User: The target is a eukaryotic peptidyl-prolyl cis-trans isomerase: MYASSLFVDMTRSKDEALDLIKKYKQQIEAGEYTFEELARTESDCSSAHSGGDLNFFSRGQMQKPFEDAAFKLEIGEMCGPVYTDSGIHLIKRIA

The starting nanobody, numbered sequentially like the target, is: QVQLQESGGGLVQPGGSLRLSCAASGTSISLASIGWYRQAPGKERELVASISSKGRINYAESVEGRFTISRDNVKNTLYLQMNSLKPEDTAMYYCRDLFPGSWGQGTQVTVSS

Co-folded model of the target and the binder:
């Protein structure tokens, strides 16, 4: 599985993180920004510097809620909000 | 893969201080959102402090003003300075990248008079 993540840290505030994720999802769906553009500027994951690119990963490597959501995606599809124990994601399947 | 090694725990008296260290490998600590968690006997793991990849710092209410999270990018090491320690701070302390969420082995902190 090859996917990207836009991760918003919710350790400070879950409601703020959710509001941000909803905003980013809407901006991407409206074509205002690409997933990669927003991930580069807004994501709290180290993959932000590569537009959210996580490269290839197998089952068992990511937190379960992230894994389950990612493996349901078709190539090019995005999903979210997806909750993990420290934040909220948009996930985009690359391959 | 990210690997994390905690150290610096021990036995201290109430009001004392300790500094925990977390040596990271497999990633640059300056690029990761990473934090300290703790687990007291019979309790769930709880977040104590975190520093985001962009430098945002967050503390649990119970430790704010007493604990300081920091990182040394040259040594690739995360720190937790713990001051004014209380018996309720007794726990196993873990460092963890916040996503994808790798756990270290932990270091025991015991605060007892």
């Amino acid at each position: 599985m090859y996917a990207s993540s836009l991760f918003v840290d919710m350790t400070r505030s879950k409601d703020e993180a959710l509001d941000l994720i909803k905003k980013y999802k809407q901006q991407i769906e409206a074509g205002e920004y690409t997933f990669e553009e927003l991930a580069r500027t807004e994501s709290d994951c180290s993959s932000a510097h590569s537009g959210g690119d996580l490269n290839f990963f197998s089952r068992g490597q990511m937190q379960k809620p992230f894994e389950d959501a990612a493996f349901k995606l078709e190539i090019g599809e995005m999903c979210g909000p997806v909750y993990t124990d420290s934040g909220i994601h948009l996930i985009k399947r690359i391959a | 893969q990210v690997q994390l090694q905690e150290s610096g725990g021990g036995l201290v008296q109430p009001g004392g201080s300790l500094r925990l260290s977390c040596a990271a490998s497999g990633t640059s600590i300056s690029l990761a959102s990473i934090g300290w968690y703790r687990q007291a006997p019979g309790k769930e793991r709880e977040l104590v402090a975190s520093i985001s990849s962009k430098g945002r710092i967050n503390y649990a209410e119970s430790v704010e003003g007493r604990f300081t999270i920091s990182r040394d990018n040259v040594k690739n090491t995360l720190y937790l300075q713990m001051n004014s320690l209380k018996p309720e701070d007794t726990a196993m302390y873990y460092c963890r990248d916040l996503f994808p969420g790798s756990w270290g082995q932990g270091t025991q902190v015991t605060v007892s008079s």

Expert: All structures and effects on binding here are computed predictions, not measurements.

User: What does S33R in CDR1 do?

Expert: Predicted affinity falls sharply. S33 hydrogen bonds to the backbone of target D44, whereas the mutant cannot be placed reliably. Arginine may be too large here, despite the acidic surroundings.

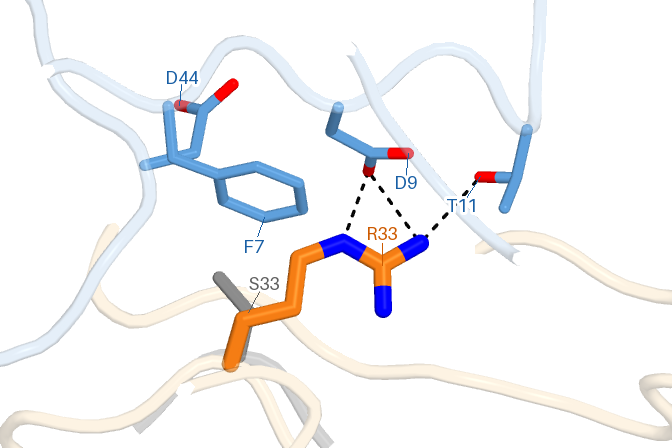
S33R, with the old side chain gray, the new one orange, and target F7, D9, T11 and D44 blue. Only one of the repeated predictions is pictured each time, with dashes for its possible hydrogen bonds; the description keeps to bonds found in a majority of the models.

User: And K54N in CDR2?

Expert: Predicted affinity is about the same, so K54 stays. Its hydrogen bond to the backbone of target S43 disappears, and asparagine finds no lasting partner. Other hydrogen bonds go too, but new CDR1 contacts with target C45 and S46 may compensate.

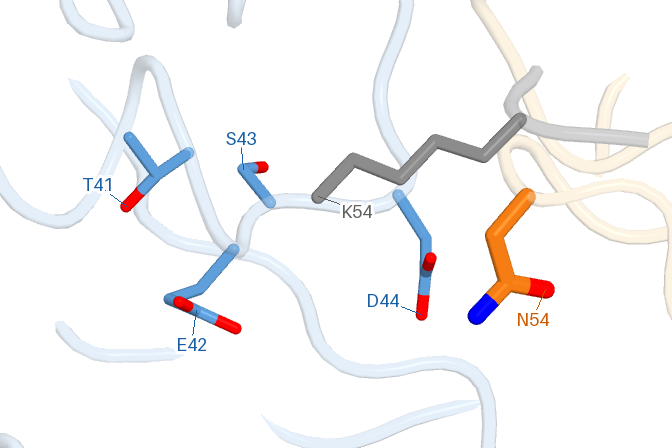
K54N near target T41, E42, S43 and D44.

User: What about F99T in CDR3?

Expert: This mutant is far less likely to bind, by the model. F99 nestles among target F7, L54, M62, F66 and H89. Threonine yields no dependable binding arrangement, probably because it cannot fill this largely hydrophobic pocket.

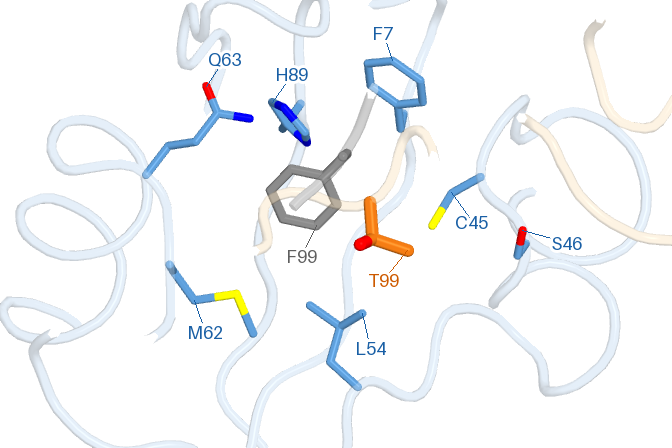
F99T among target F7, L54, M62 and H89.

User: How does P100F, next door, fare?

Expert: Predicted affinity rises, making this the best design so far. Both residues lie against target M62, and the larger ring may cover it better, outweighing a lost backbone hydrogen bond to target Q63. Binder S33 also switches its hydrogen bond from target D44 to D9.

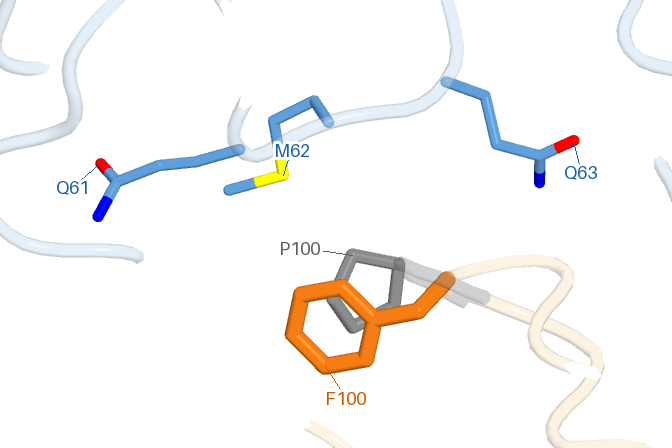
P100F beside target Q61, M62 and Q63.

User: What if L31H is added in CDR1?

Expert: Predicted affinity hardly changes, and the mutation is not kept. Histidine rests against target S46 and H49 just as leucine does.

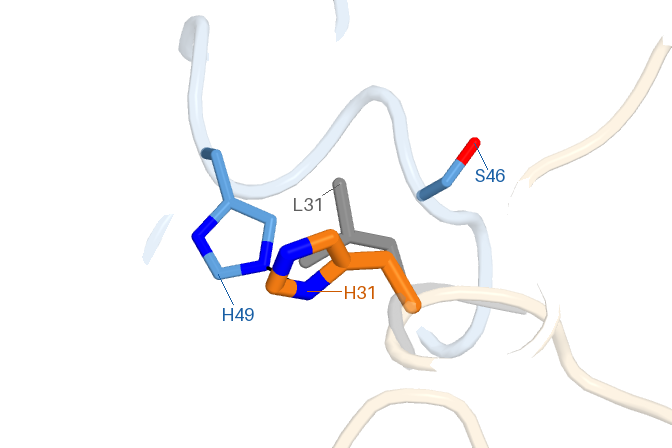
L31H beside target S46 and H49.

User: And L98T in CDR3?

Expert: It is expected to reduce affinity greatly. L98 fits against target F7, D9 and S86. Threonine makes backbone hydrogen bonds to target Q63 and S86 but loses that packing, suggesting that the hydrophobic side chain matters.

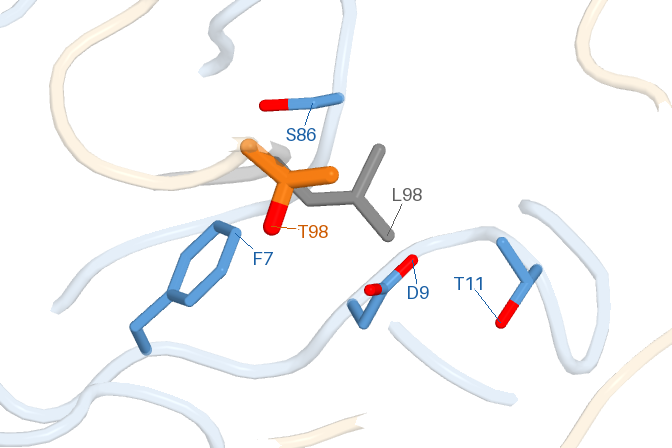
L98T with target F7, D9, T11 and S86.

User: What happens with L31H/F100A?

Expert: Predicted affinity is lower. H31 forms a backbone hydrogen bond with target S46 but leaves H49, while A100 loses target M62 and only grazes Q63. Since L31H alone is neutral, removing the ring is the likely cause.

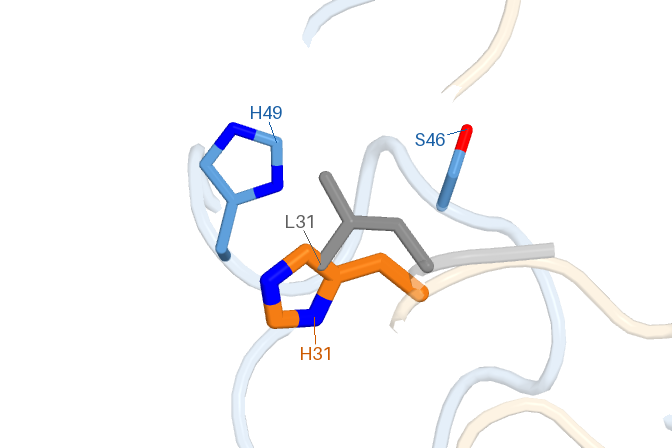
The L31H mutation of L31H/F100A, with target S46 and H49.

User: How about L98R/F100P?

Expert: The pair is computed to be highly unfavorable, and no reliable complex emerges. It puts a charge where leucine meets target F7 and withdraws the ring from target M62. Both changes could contribute.

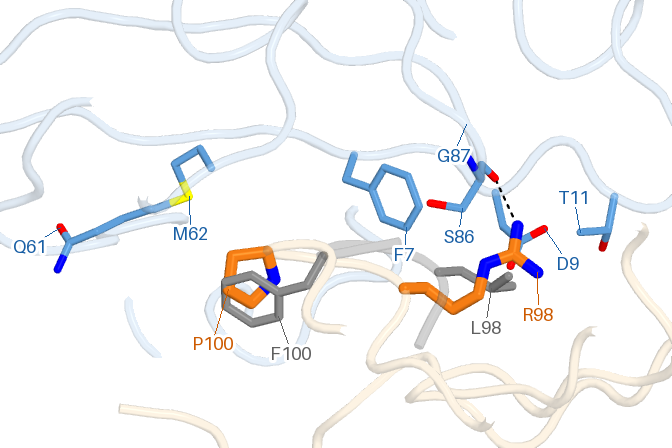
L98R/F100P near target F7, D9, M62 and S86.

User: What does L98G do?

Expert: Predicted affinity falls steeply. The backbone hydrogen bond to target S86 survives, but glycine has no side chain to cover target F7, D9 and S86. As with threonine, backbone bonding seems insufficient.

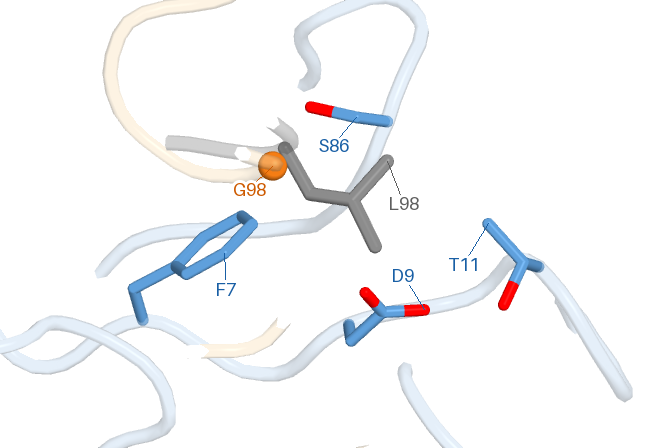
L98G with target F7, D9, T11 and S86.

User: And S33K/R56K, across CDR1 and CDR2?

Expert: By the model, binding is much less likely. In the best design so far, S33 hydrogen bonds to target D9, and R56 forms salt bridges with target D9 and D44. The mutant has no trustworthy placement, so neither lysine can be blamed individually.

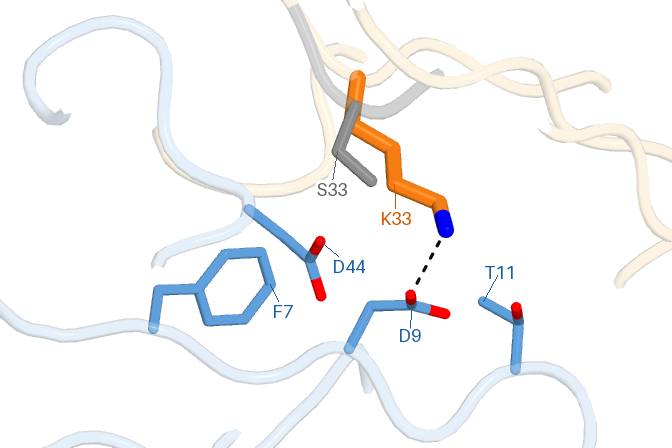
The S33K mutation near target F7, D9, T11 and D44.

User: What about L31H/S50L?

Expert: This pair is expected to enhance affinity and becomes the best design so far. In CDR2, L50 gives up serine's hydrogen bond to target T11 but lies against both M10 and T11. H31 trades contact with target H49 for a backbone hydrogen bond with S46. Because L31H alone changes little, leucine's added nonpolar surface probably helps, though the two may cooperate.

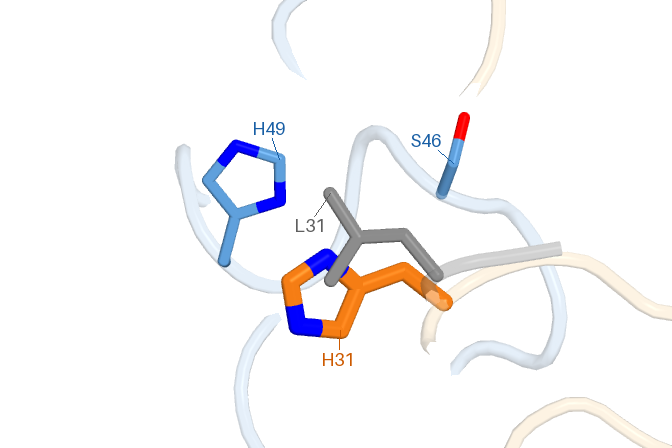
The L31H mutation of L31H/S50L, with target S46 and H49.

User: How does S33T/L98F fare on that design?

Expert: Predicted affinity is much lower. T33 still bonds to target D9, though no longer to D44, and F98 keeps leucine's partners. However, binder H31 loses target S46, and binder L50 loses target M10. The added bulk may displace these neighbors, but the two mutations' effects cannot be separated.

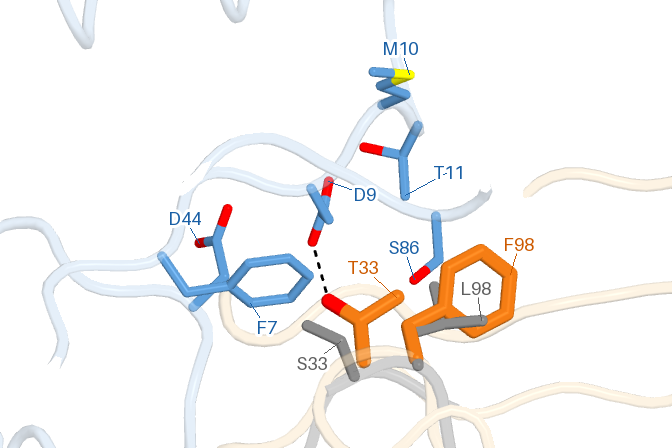
S33T/L98F among target F7, D9, D44 and S86.

User: And R96V in CDR3?

Expert: It is computed to be strongly unfavorable. R96 forms a salt bridge with target D85, while the short, uncharged valine makes no persistent contact. That charge pair appears important.

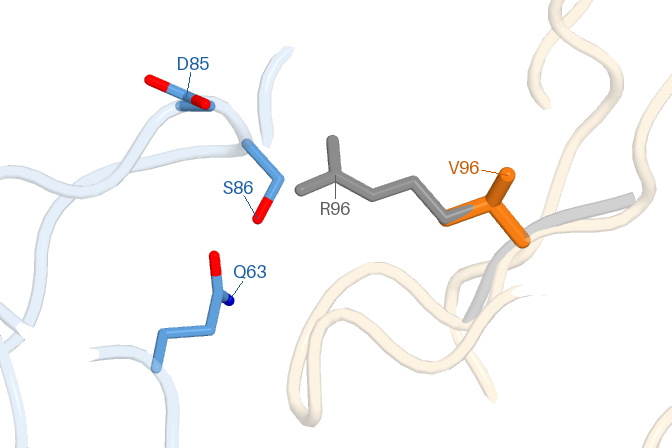
R96V near target Q63, D85 and S86.

User: What does A32P in CDR1 do?

Expert: Predicted affinity falls. Neither residue consistently touches the target, but neighboring H31 loses its hold on target S46, which binder I29 now meets. Proline may reshape the loop by restricting its backbone.

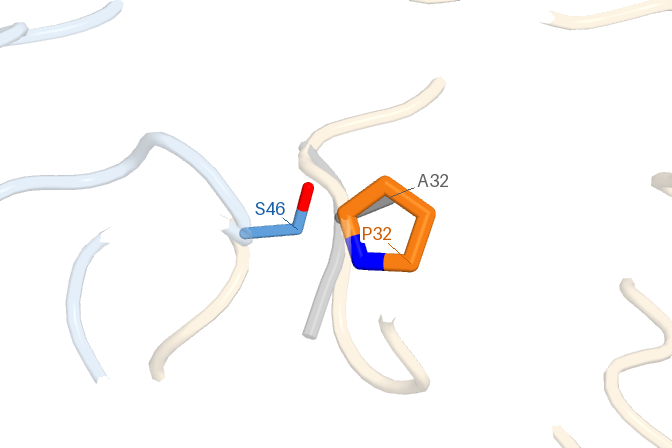
A32P near target S46.

User: How about S52H in CDR2?

Expert: The mutant is less likely to bind, by the model. S52 sits against target T11, whereas histidine hydrogen bonds to target D9. The links from binder H31 and S33 to target S46 and D44 are lost, suggesting that the ring unsettles nearby contacts.

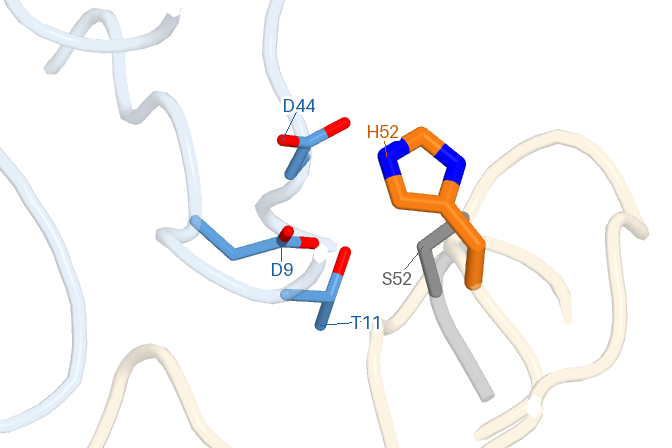
S52H with target D9, T11 and D44.

User: And S52N/F100L?

Expert: Predicted affinity drops a long way. N52 meets target D44 instead of T11, and L100 only brushes target Q61, M62 and Q63. The nanobody shifts, with H31 and S33 losing their hydrogen bonds to target S46 and D9. Either mutation could be responsible.

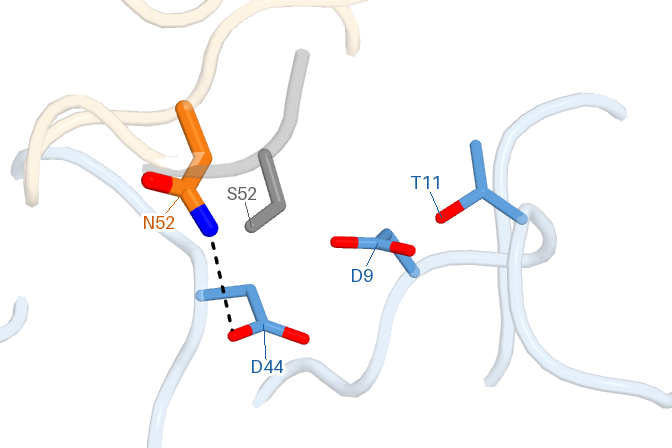
The S52N mutation with target D9, T11 and D44.

User: What happens with N58K in CDR2?

Expert: Predicted affinity is higher, and this becomes the best design so far. Lysine stays against target T11 but hydrogen bonds to the backbone of M10 instead of T11, perhaps a better fit for its longer reach. Binder S53 also moves its hydrogen bond to the backbone of target D44.

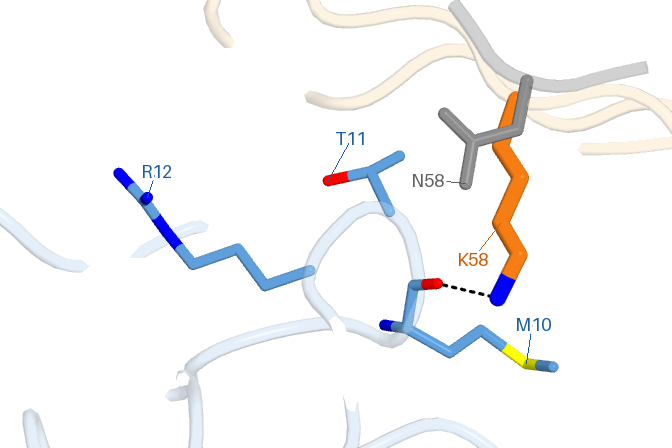
N58K beside target M10, T11 and R12.

User: And S33Y?

Expert: It is expected to reduce affinity severely. Tyrosine touches target F7, D9 and S86 and bonds to the backbones of M10 and S86, but serine's hydrogen bond to D9 is gone. Binder H31, L50 and S53 also lose contacts, so crowding may outweigh the gains.

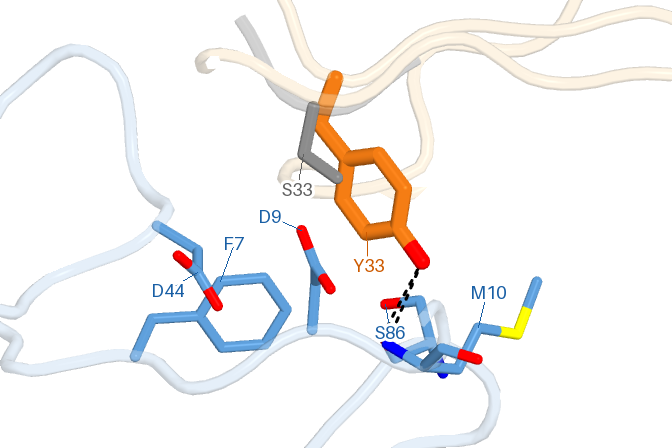
S33Y among target F7, D9, M10, D44 and S86.

User: Which design is best overall, and what does this target want?

Expert: The best carries L31H/S50L/N58K/P100F, with predicted affinity far above the start and a confidently modelled interface: QVQLQESGGGLVQPGGSLRLSCAASGTSISHASIGWYRQAPGKERELVALISSKGRIKYAESVEGRFTISRDNVKNTLYLQMNSLKPEDTAMYYCRDLFFGSWGQGTQVTVSS

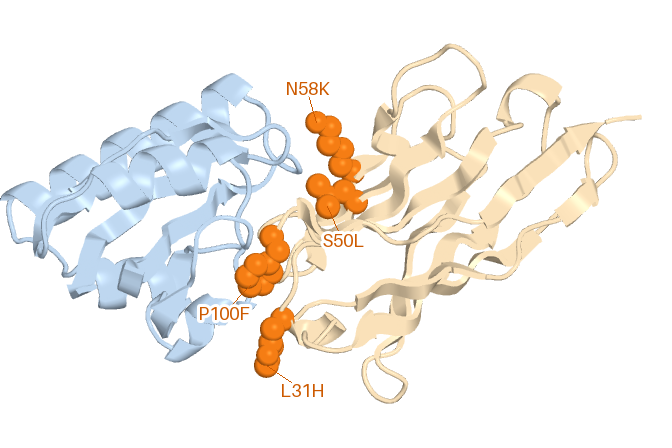
The final complex, with the target pale blue, the binder pale orange and the mutated side chains as orange spheres.

The predictions favor a hydrophobic CDR3: L98 against target F7 and S86, F99 in the pocket lined by target F7, L54, M62, F66 and H89, and aromatic F100 on target M62. Beside these, they favor positively charged R96 opposite target D85.

In CDR2, they favor nonpolar L50, tested only alongside H31, and the long hydrogen bond donor K58, both along target M10 and T11. Small serines are preferred at binder positions 33 and 52, facing target D9 and T11. Binder position 31 accepts leucine or histidine, and 54 lysine or asparagine.

The predictions argue against shrinking the hydrophobic CDR3 side chains, removing the charge of R96, putting proline at binder position 32, or enlarging S33 or S52, even when the larger residue makes new contacts of its own.